Editing a nanobody against a polymerase nucleotidyl transferase domain-containing protein

The target is a polymerase nucleotidyl transferase domain-containing protein: MERIAYFKSPERFVREMKEHIYKVVKEFEIYIFGSAVRGDYSPGLSDIDVAIVSDEFKDRDKKLQVYDLLFEKYFHTPFEFHILTKRQWEFYRRFIGDDLVKV

The starting nanobody, numbered sequentially rather than by an antibody scheme: EVQVVESGGGLVQPGGSLRLSCAASGFTLSFSLYAVGWYRQAPGNQHERVAIISSRGGPTYPDSVKGRFTISRDNAKNTGYLQMNSLKSEDTAVYYCATLKAGGLSDEKPYWGQGTQVTVSS

This is the structural model for those sequences.
Amino acid sequence: MERIAYFKSPERFVREMKEHIYKVVKEFEIYIFGSAVRGDYSPGLSDIDVAIVSDEFKDRDKKLQVYDLLFEKYFHTPFEFHILTKRQWEFYRRFIGDDLVKV
Amino acid sequence: EVQVVESGGGLVQPGGSLRLSCAASGFTLSFSLYAVGWYRQAPGNQHERVAIISSRGGPTYPDSVKGRFTISRDNAKNTGYLQMNSLKSEDTAVYYCATLKAGGLSDEKPYWGQGTQVTVSS
Repeated sequence: MERIAYFKSPERFVREMKEHIYKVVKEFEIYIFGSAVRGDYSPGLSDIDVAIVSDEFKDRDKKLQVYDLLFEKYFHTPFEFHILTKRQWEFYRRFIGDDLVKV
Repeated sequence: EVQVVESGGGLVQPGGSLRLSCAASGFTLSFSLYAVGWYRQAPGNQHERVAIISSRGGPTYPDSVKGRFTISRDNAKNTGYLQMNSLKSEDTAVYYCATLKAGGLSDEKPYWGQGTQVTVSS
């Protein structure tokens, strides 16, 4: 699949990710942020940043399980995963501003 | 200790140019794994994104600076740059550099510099 296809419809893939993540994490939020949201991306040079946010990620084993799951399925894609507690997400928000979409 | 430090600010006349540098140090991972962003804040305003260059080198800009500002990076020097041309009085602000690790298992928060003042005045 060409990189541009991921940038045109990233939410479709993120909804698929949610189904896999629910097998490990009971409650979480998931966001797309950055140039993929703004639309000013370069498909060859940009990433699609995805934040998975839950305080269950205070448990590092759960963080690793989610990372391994997503890496196994999406390592060949432009998706970049940030697996965060709610407190860690607040630090990201200053960088991100309003350039985010909750999926 | 991770630090990012801005330099190159100063006083310049309208139409002038400045080049800002963002020197990164103390990272345990390669600098090439980080996005670099430039933000600015004038007194009384919220901070505004000025440019972001991805870890892969993809730059993005808001319309207010597009065509006038160029973000770049030199990974060998752990440094990001912002070339600012055709400066206007409305570009007057404190300019901040920030870094964000591309995805992975890192728990690193974004790192922010303390800022460098840019003043555009006749």

Every structure and outcome here is a computed prediction, and none has been tested experimentally.

Binder Ser55, in CDR2, only grazes target Asp47. What comes of changing serine 55 to arginine?

Prediction: The mutant is expected to be a stronger binder than the starting design and becomes the incumbent, the design that receives further edits. Arg55 forms a salt bridge with target Glu80, probably because its long, positive side chain reaches an acid that serine cannot.

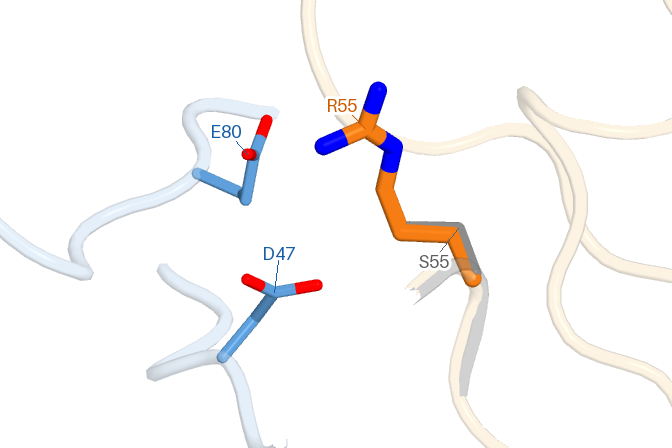
Serine 55 to arginine, with the old side chain gray, the new one orange, and target Asp47 and Glu80 blue. Only one of the repeated predictions is pictured each time, with dashes for its possible hydrogen bonds; a bond that most other predictions lack is treated as absent in the text.

In CDR3, binder Gly104 hydrogen bonds with target Phe81, backbone to backbone. How does glycine 104 to aspartate fare?

Prediction: A much weaker binder than the incumbent is expected, and the edit is dropped. The mutant has no reliable modelled position on the target. The backbone pairing may need glycine's small size or flexibility.

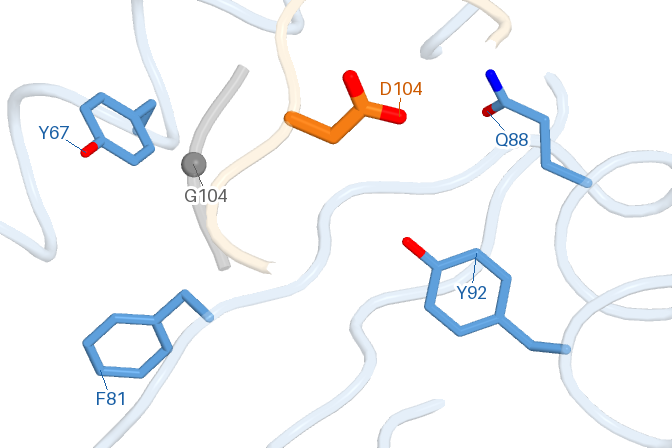
Glycine 104 to aspartate, with target Tyr67, Phe81, Gln88 and Tyr92.

Binder Lys101, also in CDR3, brushes target His82. What about lysine 101 to leucine?

Prediction: This is expected to be a far weaker binder, so the incumbent stays. Its placement is uncertain, and lysine's slight contact does not explain the loss.

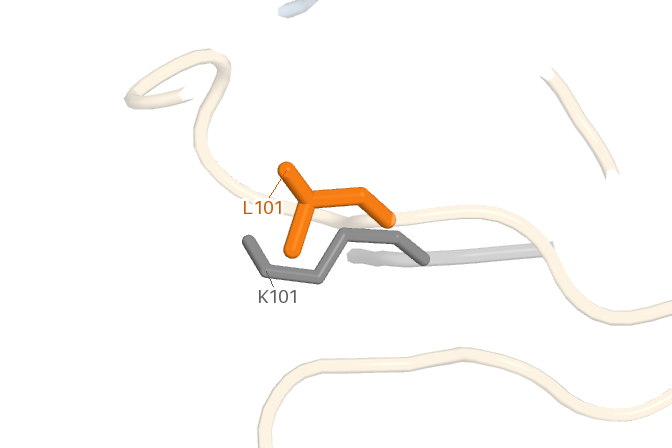
Lysine 101 to leucine, with no target residue near enough to draw.

Binder Glu108 in CDR3 makes marginal contact with target Tyr92. What does glutamate 108 to threonine do?

Prediction: The incumbent holds, as the mutant is expected to be a much weaker binder. Thr108 rests against target Leu84 and hydrogen bonds to Gln88, but binder Asp107 loses its salt bridges to target Arg60 and Lys63. The loop may shift at a cost the new contacts cannot repay.

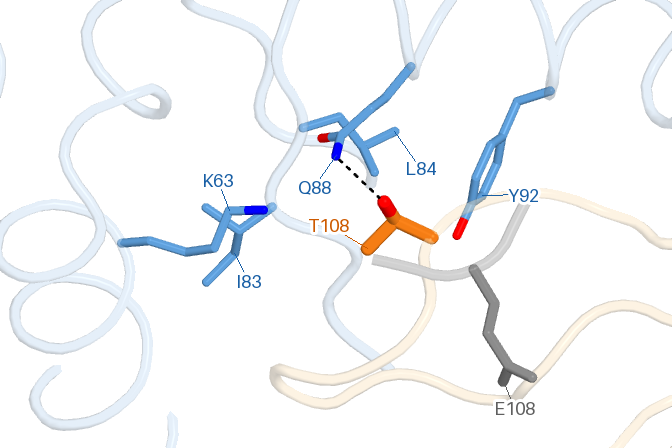
Glutamate 108 to threonine, with target Lys63, Leu84, Gln88 and Tyr92.

Binder Thr60 in CDR2 hydrogen bonds to target Arg38 and lies against Asp40. What follows from threonine 60 to tyrosine?

Prediction: The mutant is expected to be a far weaker binder and is set aside. No dependable complex emerges, perhaps because the large ring cannot reproduce threonine's short hydrogen-bonding reach.

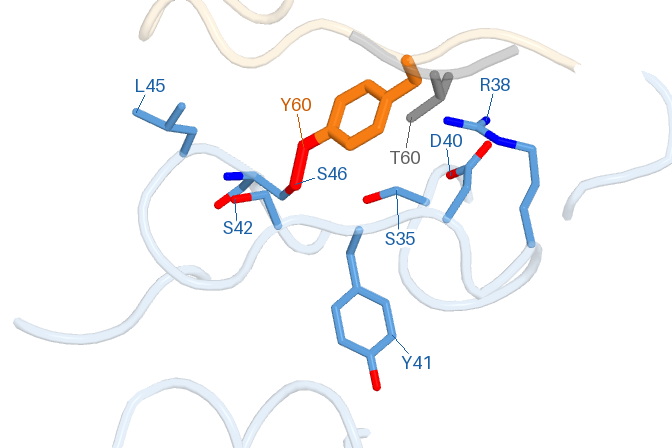
Threonine 60 to tyrosine, with target residues including Arg38, Asp40 and Tyr41.

Binder Ala102 in CDR3 lightly touches target Glu80 and His82. How does alanine 102 to histidine compare with the incumbent?

Prediction: A much weaker binder is expected, so alanine stays. The binding arrangement is unresolved, and there may be too little room for a ring here.

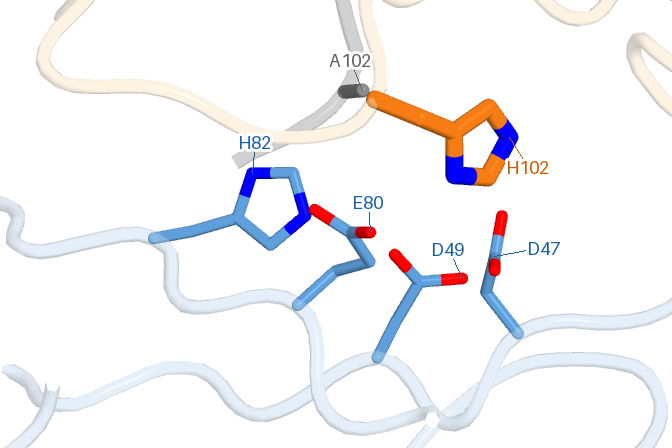
Alanine 102 to histidine, with target Asp47, Asp49, Glu80 and His82.

Back at binder Gly104, the backbone partner of target Phe81, what happens with glycine 104 to methionine?

Prediction: This mutant is expected to be a far weaker binder than the incumbent and cannot be placed reliably. Since acidic and hydrophobic replacements both lose, the position probably depends on glycine itself.

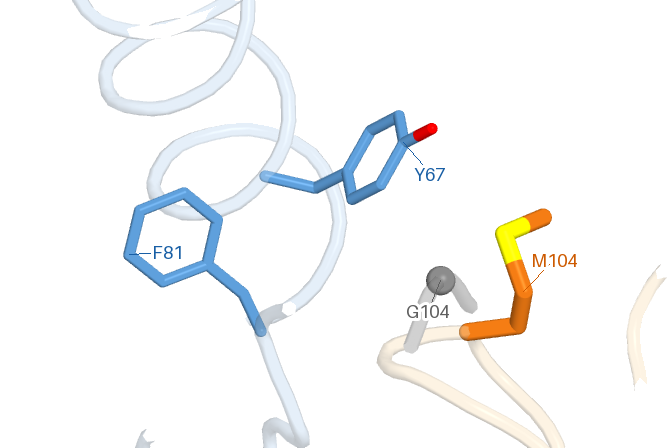
Glycine 104 to methionine, with target Tyr67 and Phe81.

Binder Gly37 in CDR1 just reaches target Phe95. What is the effect of glycine 37 to leucine?

Prediction: Glycine is kept, because the mutant is expected to be a much weaker binder. Its docking is uncertain. Leucine could crowd the binder residues that already surround target Phe95.

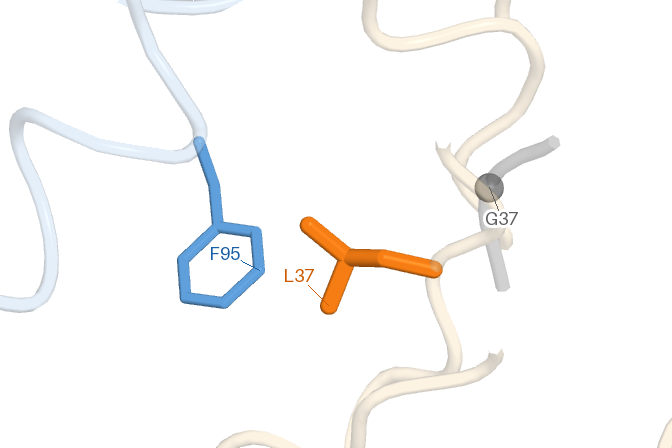
Glycine 37 to leucine, with target Phe95.

The backbone of binder Gly103, in CDR3, hydrogen bonds to target Glu80. What does glycine 103 to histidine bring?

Prediction: It is expected to give a far weaker binder than the incumbent, with no trustworthy bound structure. Adding a side chain may distort the backbone that makes this bond.

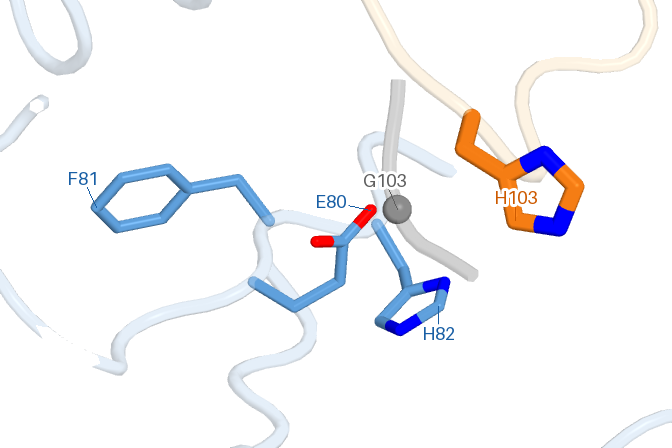
Glycine 103 to histidine, with target Glu80, Phe81 and His82.

Binder Gly57 in CDR2 skims target Leu45. How does glycine 57 to phenylalanine turn out?

Prediction: The incumbent remains, since a much weaker binder is expected. No convincing fit appears. Although phenylalanine generally suits a leucine neighbour, this loop may need glycine to turn.

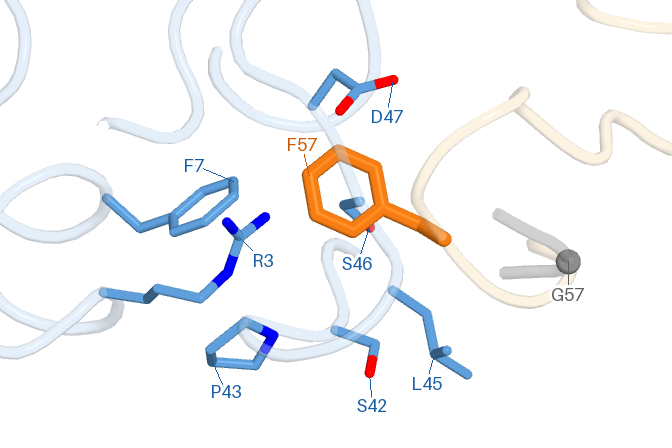
Glycine 57 to phenylalanine, overlaid on the incumbent's pose, with target residues including Phe7, Pro43 and Leu45.

Returning to binder Gly103 and its backbone bond to target Glu80, what about glycine 103 to arginine?

Prediction: The mutant is expected to be a far weaker binder and is discarded. Its position is unsettled despite a charge that complements the glutamate. As with histidine, added bulk or lost flexibility is the likely cause.

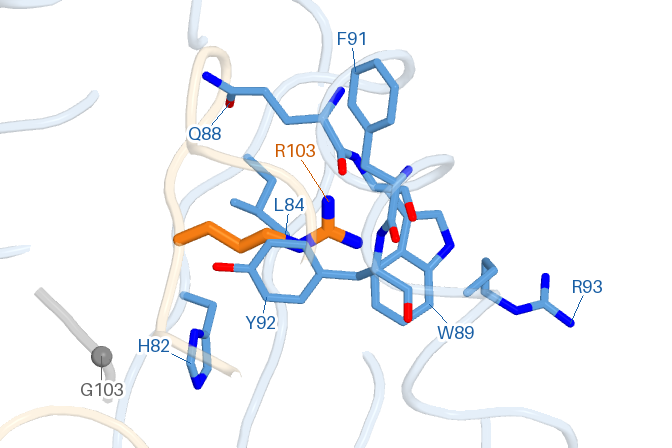
Glycine 103 to arginine, overlaid on the incumbent's pose, with target residues including His82, Leu84 and Tyr92.

Binder Thr60 still meets target Arg38 and Asp40. What results from threonine 60 to asparagine?

Prediction: Against the incumbent, this is expected to be a much weaker binder, with no clear binding geometry. A small polar residue loses as tyrosine does, suggesting that threonine's branched shape and hydroxyl position matter.

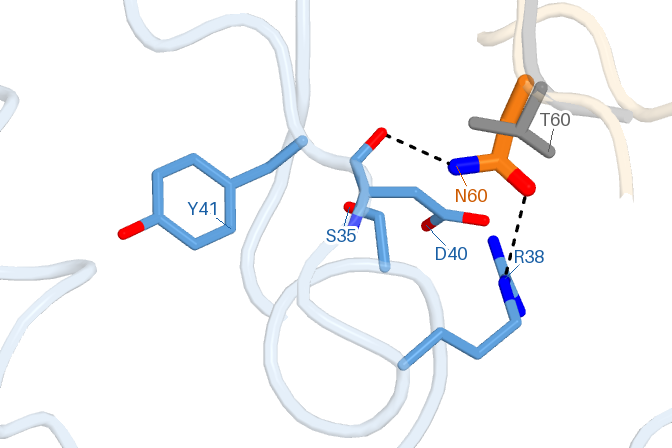
Threonine 60 to asparagine, with target Ser35, Arg38, Asp40 and Tyr41.

Binder Thr99, early in CDR3, has only a glancing contact with target Phe95. How does threonine 99 to proline fare?

Prediction: A far weaker binder is expected, and threonine stays. The modelled complex is unreliable. Proline restricts the backbone and removes its amide hydrogen, which may upset the base of the loop.

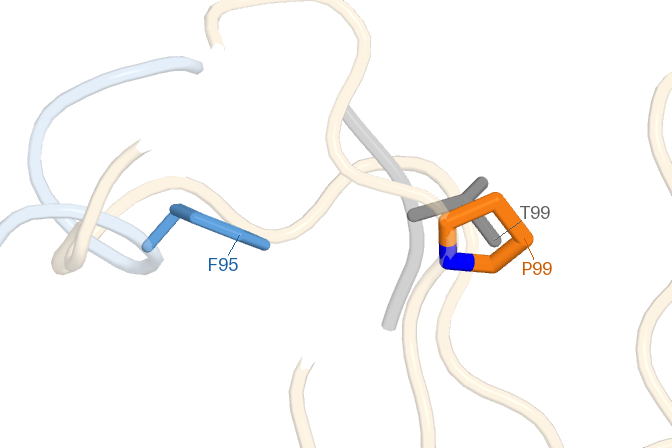
Threonine 99 to proline, overlaid on the incumbent's pose, with target Phe95.

Binder Pro110 in CDR3 nestles against target Phe91 and Tyr92. What comes of proline 110 to tryptophan?

Prediction: The mutant is expected to be a much weaker binder than the incumbent and finds no well-defined position. Proline's compact, rigid ring probably fits these aromatics in a way tryptophan cannot.

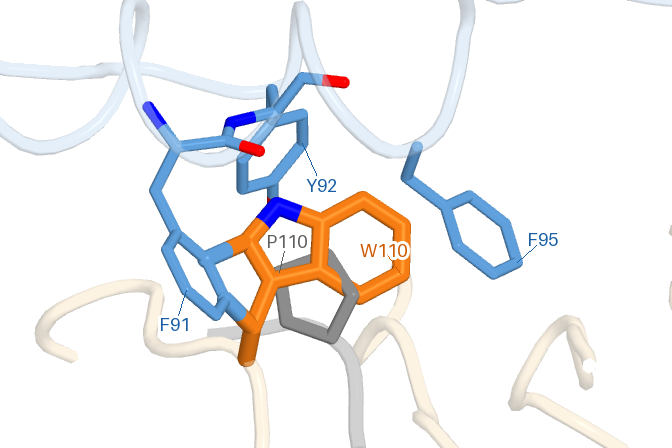
Proline 110 to tryptophan, with target Phe91, Tyr92 and Phe95.

Binder Asp107 in CDR3 forms salt bridges with target Arg60 and Lys63. What does aspartate 107 to tyrosine do?

Prediction: This mutant is expected to be a much stronger binder and becomes the incumbent. Tyr107 gives up those bridges to lie against target Leu84, Gln88 and Tyr92. Elsewhere, binder Arg55 gains a salt bridge to target Asp47 and binder Leu105 a backbone hydrogen bond to target Lys63, while binder Arg49 loses its bridge to target Asp40. Covering a largely nonpolar patch, together with these adjustments, plausibly outweighs the lost charge pairs.

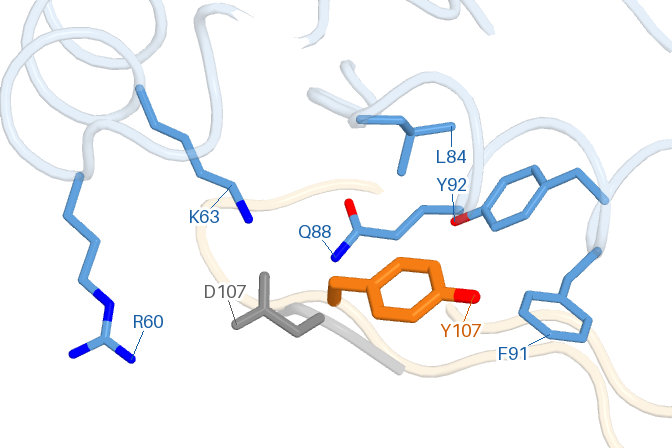
Aspartate 107 to tyrosine, with target Arg60, Lys63, Leu84, Gln88 and Tyr92.

Binder Ile52 in CDR2 presses against target Phe95. What happens with isoleucine 52 to leucine?

Prediction: A much weaker binder than the new incumbent is expected, so isoleucine stays. Leu52 still meets target Phe95, which binder Pro110 now touches too. Binder Arg49 stops resting on target Arg38 and hydrogen bonds to the Phe95 backbone. Different branching may disturb the fit, though the contacts do not clearly explain so large a loss.

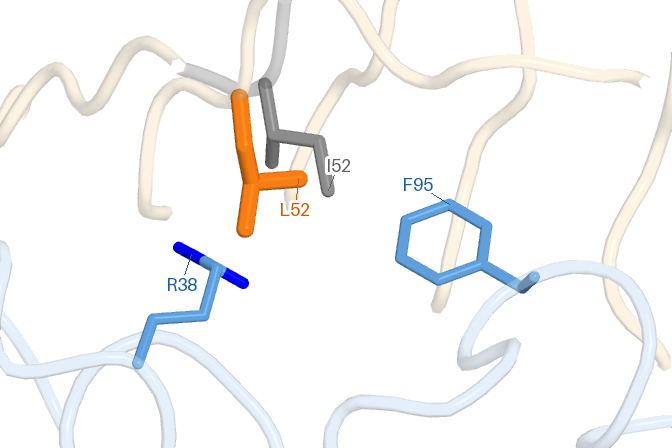
Isoleucine 52 to leucine, with target Arg38 and Phe95.

The best design carries serine 55 to arginine and aspartate 107 to tyrosine. Its interface is modelled with confidence, and it is expected to be a much stronger binder than the start.

Its sequence: EVQVVESGGGLVQPGGSLRLSCAASGFTLSFSLYAVGWYRQAPGNQHERVAIISRRGGPTYPDSVKGRFTISRDNAKNTGYLQMNSLKSEDTAVYYCATLKAGGLSYEKPYWGQGTQVTVSS

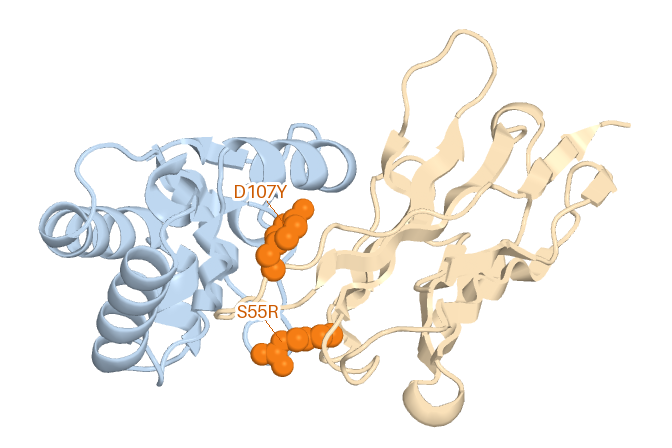
The whole final complex, with the target pale blue, the binder pale orange, and binder Arg55 and Tyr107 as orange spheres.

The predictions favor a binder with a long, positive side chain at 55, facing target Asp47 and Glu80, and an aromatic one at 107, against target Leu84, Gln88 and Tyr92. They favor keeping binder Ile52 and Pro110 on the target's aromatic helix, Thr60 beside target Arg38, and Gly103 and Gly104 for backbone bonds to target Glu80 and Phe81. Binder Tyr39, Ala98, Leu100 and Trp112 also surround target Phe95, and binder Leu105 covers target Leu64 and Tyr67, though no edit tests them.

The predictions disfavor added bulk at binder positions 37, 57 and 102 to 104, proline at 99, leucine at 101 and threonine at 108. A residue with little target contact is not necessarily free to change, and even a conservative edit, as at 52, can be costly.